Designing a minibinder against a DUF6504 protein

The target is a DUF6504 domain-containing protein from unclassified Anaerolineae, and the sequence used here may be just one domain of it.

Target sequence: MTSVEYRELVTVVPLTCGKLPLEFTWRGRRHRVRSVESFHTETKSHRNGVIQRRFFRLRTASGMRCLLSQEVERETWHLEKVLINQGGVR

Starting binder, 75 residues: MARREPVVPFDVDRFLELMREFTTDDELAERVLRAFEKRANSPDVSPDTRELLRMMIEVFREEHEEVRRRRRAAQ

A model of the two together, with the target as the first chain:
């Protein structure tokens, strides 16, 4: 499996409550989320608090697979990486 | 050996269709929410899966409330 890291800020249109991504805009293009393939959270403790991130491995309607992250406290989203080399099946 | 990450396939279009079909009737919506809550409270689900289920429950409740608002506006 090959991936390209971007770690770029994106704008997300969530489903209600700001939690589940429905659509995101990356480099001026809109991408509709088709499915969430996996989900996990990471929590890091720092002297001044706790940082919680949610990671969504997504497949878009166009077939792009990517890892999207949300920093929960700041409500910011990043496209962490795009997964390549899937062979085009599903 | 235990799997390190939960696999939670979640088809957004199918979830949206579920919401459309089952939020139009208060009794049906409550039964779906109860089923989600029972699954979310199961000791067999991982903390990550439980959090995802809780997010899905919140989305379902908000859609149900939106449907109820539309019904009130149409009366």
């Amino acid at each position: 499996m090959t991936s390209v890291e971007y770690r770029e800020l994106v704008t997300v249109v969530p489903l209600t409550c700001g939690k589940l991504p429905l659509e995101f805009t990356w480099r001026g293009r809109r991408h509709r989320v088709r499915s969430v393939e996996s989900f996990h959270t990471e929590t890091k403790s720092h002297r001044n608090g706790v940082i919680q991130r949610r990671f969504f491995r997504l497949r878009t309607a166009s077939g792009m697979r990517c890892l999207l992250s949300q920093e929960v406290e700041r409500e910011t989203w990043h496209l962490e990486k795009v997964l390549i080399n899937q062979g085009g099946v599903r | 050996m235990a799997r390190r990450e939960p696999v939670v396939p979640f088809d957004v279009d199918r979830f949206l269709e579920l919401m459309r079909e089952f939020t139009t009737d208060d009794e049906l919506a409550e039964r779906v929410l109860r089923a989600f809550e029972k699954r979310a409270n199961s000791p067999d689900v991982s903390p990550d899966t439980r959090e995802l289920l809780r997010m899905m429950i919140e989305v379902f409740r908000e859609e149900h409330e939106e449907v109820r608002r539309r019904r009130r506006a149409a009366q």

The site on the target combines strand residues, including L22, R32, R34 to H40, R54 and F56, with loop residues, including L15, T16, C17, K19 and L20. It offers hydrophobic side chains, positive charges and an exposed stretch of backbone. The binder meets it with an early loop, helix 1 and helix 3.

Every structure here is modeled, and every verdict on binding is a prediction drawn from the modeled interface, with nothing measured. Each trial alters the running best, initially the starting binder, and is compared with it.

1. Q: What happens with D to Y at position 13, in helix 1, together with E to K at position 51, in helix 3? A: The variant is expected to be a weaker binder. In the running best, binder D13 forms salt bridges with target R32 and R34, while binder E51 lies against target F39 and pairs with R54. Neither replacement can supply those negative charges. The variant cannot be placed reliably, so its contacts are unknown and the blame cannot be divided. Both substitutions are dropped.

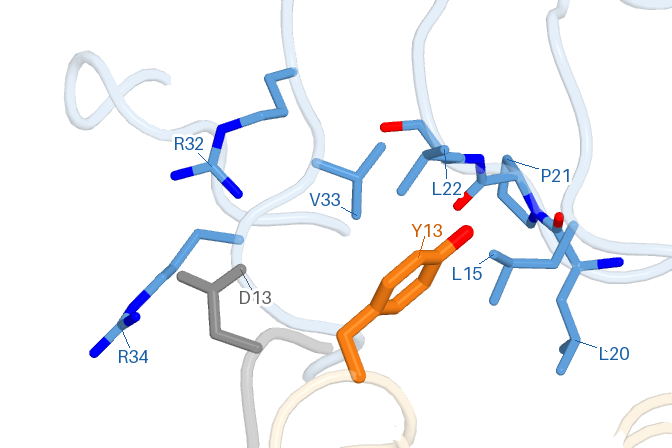
D to Y at position 13 is laid onto the earlier pose near target R32, V33 and R34, with the old side chain gray, the new one orange and target residues blue. Dashes in these pictures mark polar contacts in a single prediction; the description keeps to bonds found in a majority of the models.

2. Q: How does E to Q at position 62, in helix 3, affect the complex? A: It is predicted to be harmless, with no clear gain. Glutamine rests against target T16 just as glutamate does. The two have nearly the same shape, which suggests that this contact does not need a charge. The running best stays.

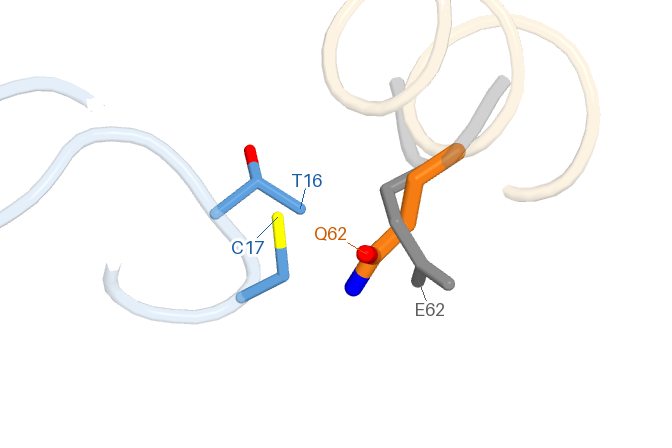
E to Q at position 62 is shown with target T16 and C17.

3. Q: What about F to I at position 10, in the early loop? A: Expected affinity is about the same. Binder F10 touches target L20 and V36 and makes a backbone-to-backbone hydrogen bond with V36. Isoleucine keeps the bond and the V36 contact, although both it and binder M55 lose touch with target L20. The aromatic ring therefore seems dispensable, but the substitution is not kept.

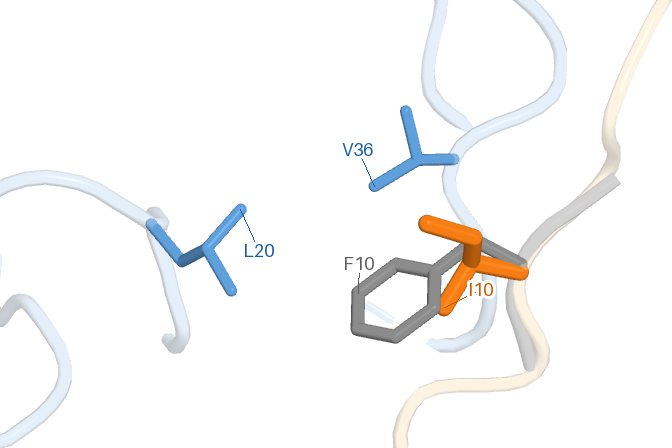
F to I at position 10 is shown with target L20 and V36.

4. Q: What follows from M to L at position 56, in helix 3? A: The substitution is predicted to be harmless. Both side chains only graze target L20, so this is a swap of similar hydrophobic residues at the margin of the interface. Binder M55 and V59 lose their contacts with target L20 at no evident cost. The running best is unchanged.

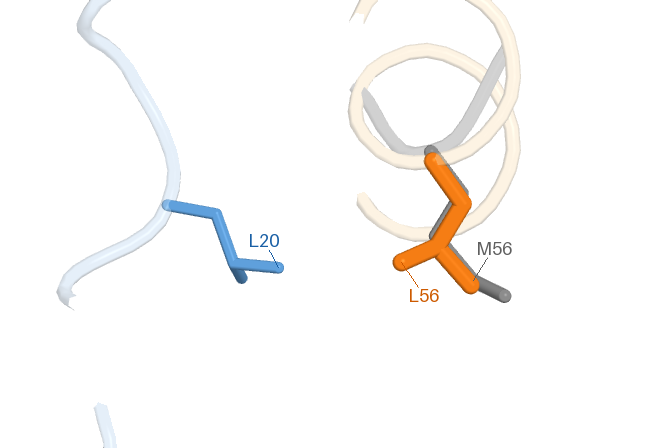
M to L at position 56 is shown with target L20.

5. Q: How does the binder fare with V to Y at position 7 and F to E at position 10, both in the early loop? A: The pair is predicted to destabilize the complex. Beforehand, binder V7 just brushes target E37, while F10 sits against target L20 and V36. A charged glutamate is a plausible mismatch for that hydrophobic surface. However, no trustworthy pose emerges, and the tyrosine may contribute too. Neither substitution is retained.

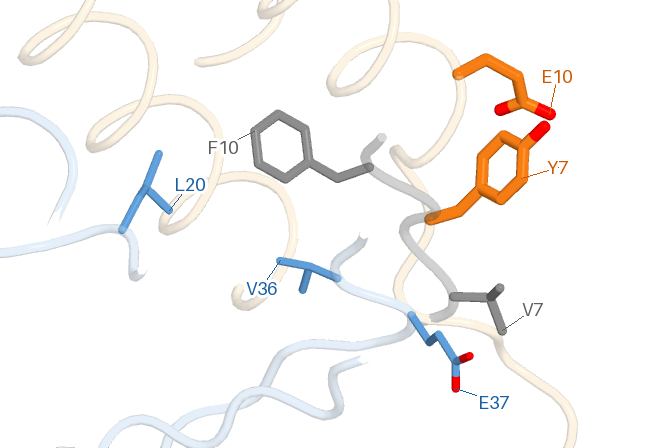
F to E at position 10 and V to Y at position 7 are laid onto the earlier pose near target L20, V36 and E37.

6. Q: What comes of D to A at position 48 with E to Y at position 62, both in helix 3? A: Predicted affinity hardly moves. Binder D48 contacts target F39 and H40 and hydrogen bonds with T41, whereas alanine only skims F39. Tyrosine at 62 keeps target T16 and adds C17. Elsewhere, binder F15, M19 and L52 gain contacts with target L20, L15 and V36, respectively, while the salt bridges to target R34 from D13 and to R54 from E51 disappear. New packing may offset the lost polar contacts. The running best stands.

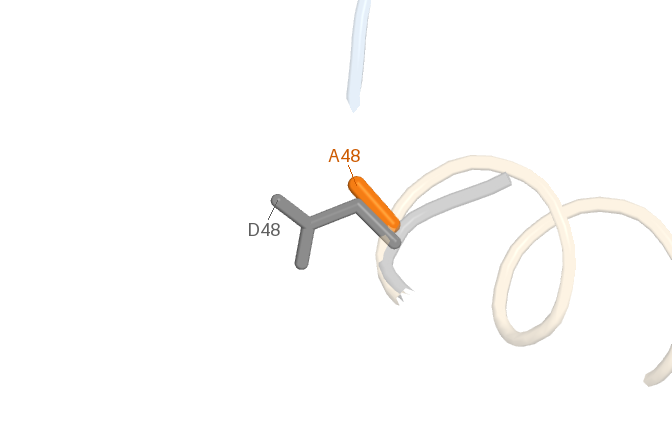
D to A at position 48 is shown with the old binder laid onto the new pose and no target residue close enough to draw.

7. Q: What is the effect of M to S at position 55 and E to N at position 58, both in helix 3? A: This variant is expected to be a much weaker binder. Binder M55 nestles among target K19, L20, F39, R54 and F56, and binder E58 touches target C17 and forms a salt bridge with K19. Short, neutral, polar replacements remove both hydrophobic bulk and charge. That may matter, but there is no dependable pose to confirm it. The pair is discarded.

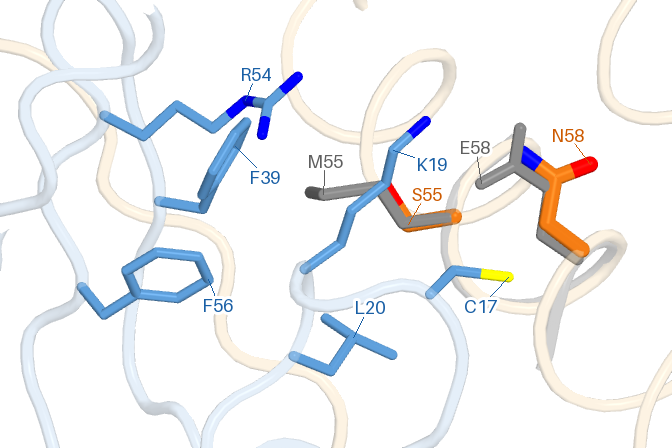
M to S at position 55 and E to N at position 58 are laid onto the earlier pose near target C17, K19, L20, F39, R54 and F56.

8. Q: And what if the same positions take M to G at 55 and E to T at 58? A: The pair is predicted to be roughly harmless. Glycine keeps only a faint contact with target F39, and threonine has no consistent partner. The binder shifts, bringing its L16 against target L22, its L52 against S38 and its V59 against K19, while E51 loses F39 and R54. The new seating may compensate, so lost bulk and charge alone cannot explain trial 7. The running best stays.

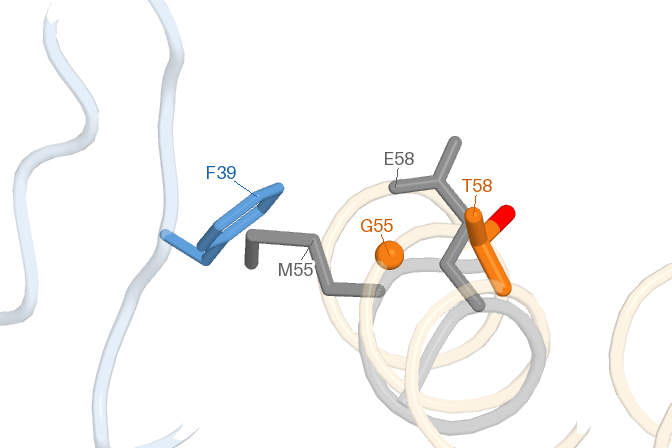
M to G at position 55 and E to T at position 58 are shown near target F39, with the old binder laid onto the new pose.

9. Q: What does V to G at position 59, in helix 3, do? A: It is expected to reduce affinity. Valine fits against target L15 and L20, whereas glycine makes only glancing contact with L15 and C17. A new hydrogen bond from binder E63 to target T16 does not make up the difference. The likely cost is lost hydrophobic packing, and glycine may also loosen the helix. Valine stays.

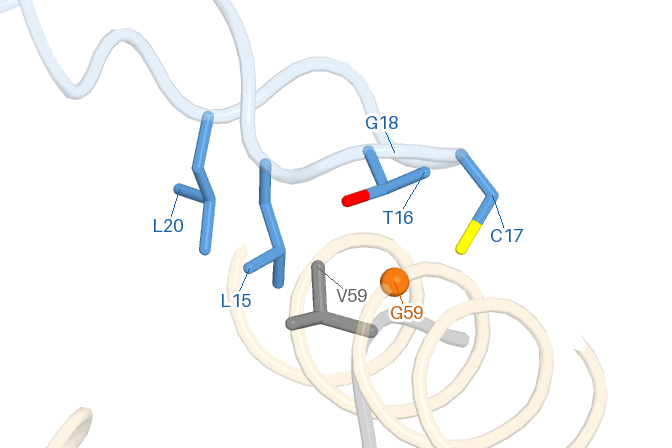
V to G at position 59 is shown with target L15, T16, C17, G18 and L20.

10. Q: How do V to H at position 8, in the early loop, and L to Y at position 52, in helix 3, work out? A: Together they are predicted to be harmful. In the running best, binder V8 lightly touches target V36, and binder L52 leans on target F39. Both replacements are larger and more polar, so crowding is possible, but the variant's placement is too uncertain to show a cause. Neither is carried forward.

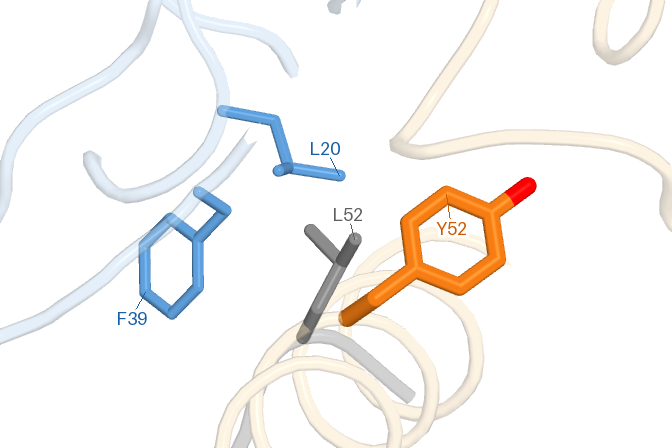
L to Y at position 52 is laid onto the earlier pose near target L20 and F39.

11. Q: What results from F to W at position 10? A: A weaker binder is expected. Tryptophan preserves the contacts with target L20 and V36, including the backbone hydrogen bond. Binder V12 even gains a contact with target V33, and binder E63 a hydrogen bond to T16. These contacts do not explain the decline, though the larger ring may fit less comfortably. The substitution is dropped.

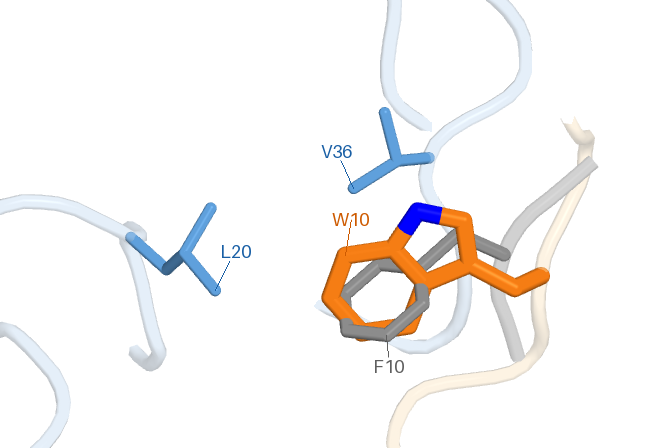
F to W at position 10 is shown with target L20 and V36.

12. Q: What happens with D to N at position 13? A: It is predicted to destabilize the complex. The salt bridges to target R32 and R34 vanish, leaving asparagine in marginal contact with V33 and R34. Because this lone substitution keeps the size and removes the charge, it is good evidence that the negative charge matters here. Aspartate stays.

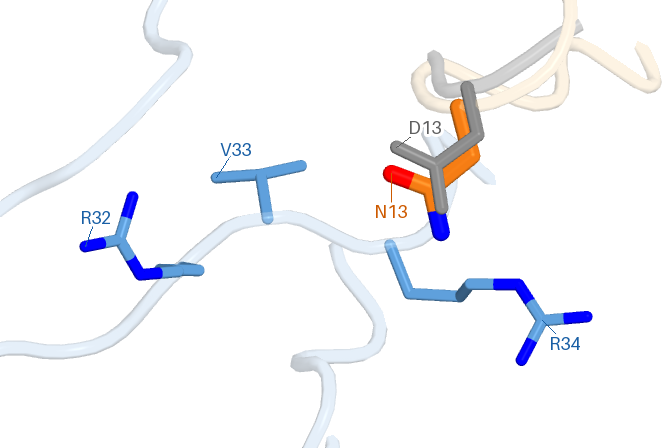
D to N at position 13 is shown with target R32, V33 and R34.

13. Q: What happens with E to R at position 51? A: It is expected to enhance affinity. Glutamate's salt bridge with target R54 is lost, and arginine only brushes target F39 and H40, but the whole binder shifts. Binder L52 moves from target F39 to V36, and binder V59 and E62 meet target K19, while M55 leaves K19 and D48 leaves H40. The benefit probably comes from this reseating more than from arginine's own contacts. It also cautions against blaming trial 1 on a positive charge at 51. This variant becomes the running best.

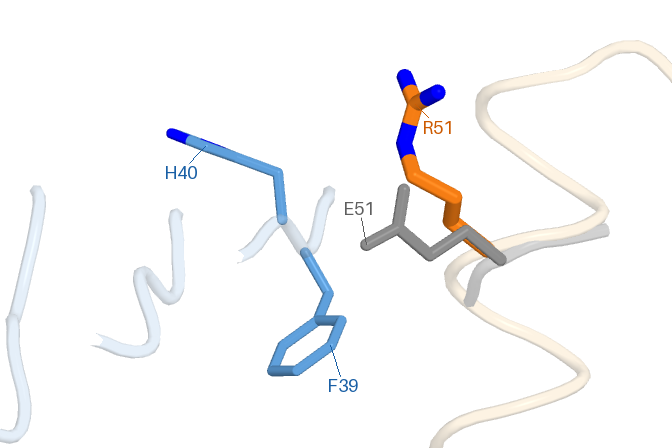
E to R at position 51 is shown near target F39 and H40, with the old binder laid onto the new pose.

14. Q: How does the binder respond to V to Y at position 7 with V to A at position 59? A: The pair is expected to reduce affinity sharply. Tyrosine stays peripheral, grazing target S38 as well as E37. Alanine gives up valine's contacts with target K19 and L20 and scarcely reaches L15, and binder E63 loses a hydrogen bond to the backbone of target C17. Trial 9 makes the smaller residue at 59 a likely cause, although tyrosine at 7 also appears in the unfavorable trial 5. Both are discarded.

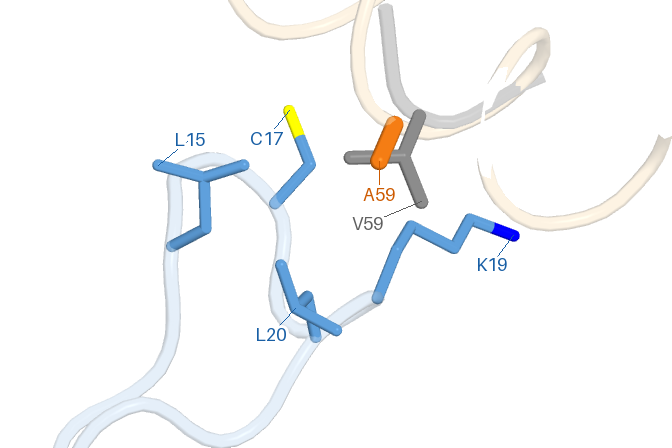
V to A at position 59 is shown with target L15, C17, K19 and L20.

15. Q: What comes of F to L at position 10 with L to V at position 16, in helix 1? A: The variant is expected to be a stronger binder. Leucine at 10 lets go of target L20 but keeps the contact and backbone bond with V36. At 16, firm contact with target L22 gives way to light contact with L15 and L22. Binder V12 gains target S35 and binder M19 gains target L15, while binder F15 loses L15 and binder E63 and E66 lose interactions with T16. Smaller side chains may let helix 1 settle better, but neither substitution can be credited alone. Both join R51 in the running best.

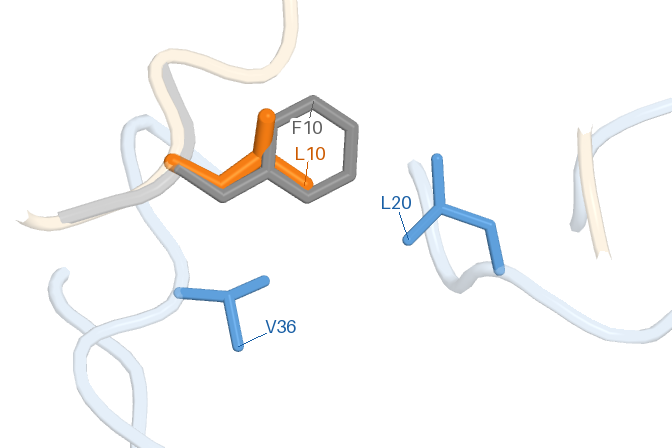
F to L at position 10 is shown with target L20 and V36.

16. Q: What follows from L to F at position 52 with E to D at position 58? A: The pair is predicted to destabilize the complex severely. Phenylalanine reaches target L20 and F39 in addition to V36. The shorter aspartate keeps the salt bridge to target K19 but loses the one glutamate makes with R54. Binder V59 loses target L20, and binder E63 loses target L15 and its bond to the T16 backbone. A new L10 contact with target L20 and a different E63 bond to T16 do not compensate. The ring may displace helix 3, or the shorter acid may be responsible. Neither is kept.

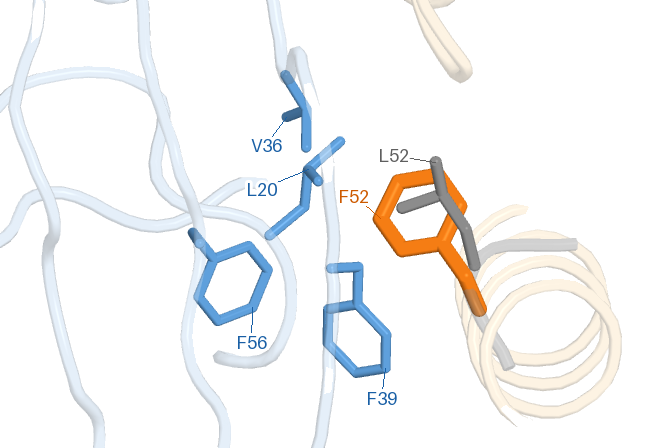
L to F at position 52 is shown near target L20, V36, F39 and F56, with the old binder laid onto the new pose.

The overall best is the design from trial 15, carrying F to L at position 10, L to V at position 16 and E to R at position 51. It is expected to be a much stronger binder than the start, and its interface is modeled with confidence.

Final sequence: MARREPVVPLDVDRFVELMREFTTDDELAERVLRAFEKRANSPDVSPDTRRLLRMMIEVFREEHEEVRRRRRAAQ

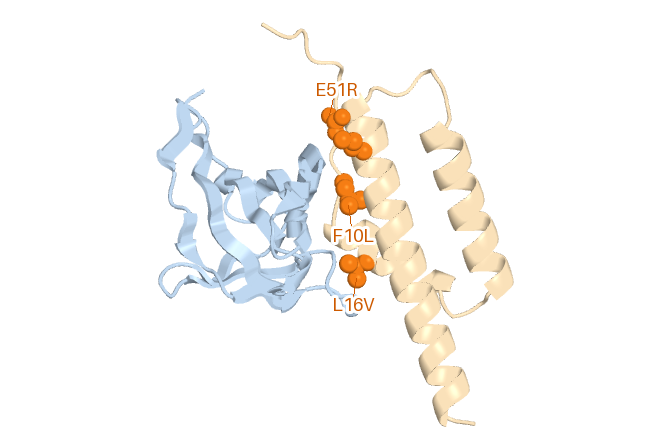
The whole final complex is shown with the target pale blue, the binder pale orange and the side chains that differ from the start as orange spheres.

What does this target want? The predictions favor a binder whose positions 10 and 12 hydrogen bond through their backbones to target V36 and R34. A moderately sized hydrophobic residue suits position 10, with leucine there and valine at 16 doing best as a pair. Position 13 favors a negative charge facing target R32.

Along helix 3, the predictions favor arginine at 51 and valine at 59, the latter against target K19 and L20. In the best model, binder L52 and M55 cover target V36, L20, F39 and F56, although M55 can be replaced when the pose adjusts. Binder E58 and E62 pair with target K19, E58 also reaches R54, and E63 bonds to the backbone of target T16 and C17.

The predictions argue against tryptophan at 10, neutralizing 13 and shrinking 59. Glutamate at 10, tyrosine at 7, aromatic residues at 52 and aspartate at 58 also deserve caution, though each is tested only alongside another substitution.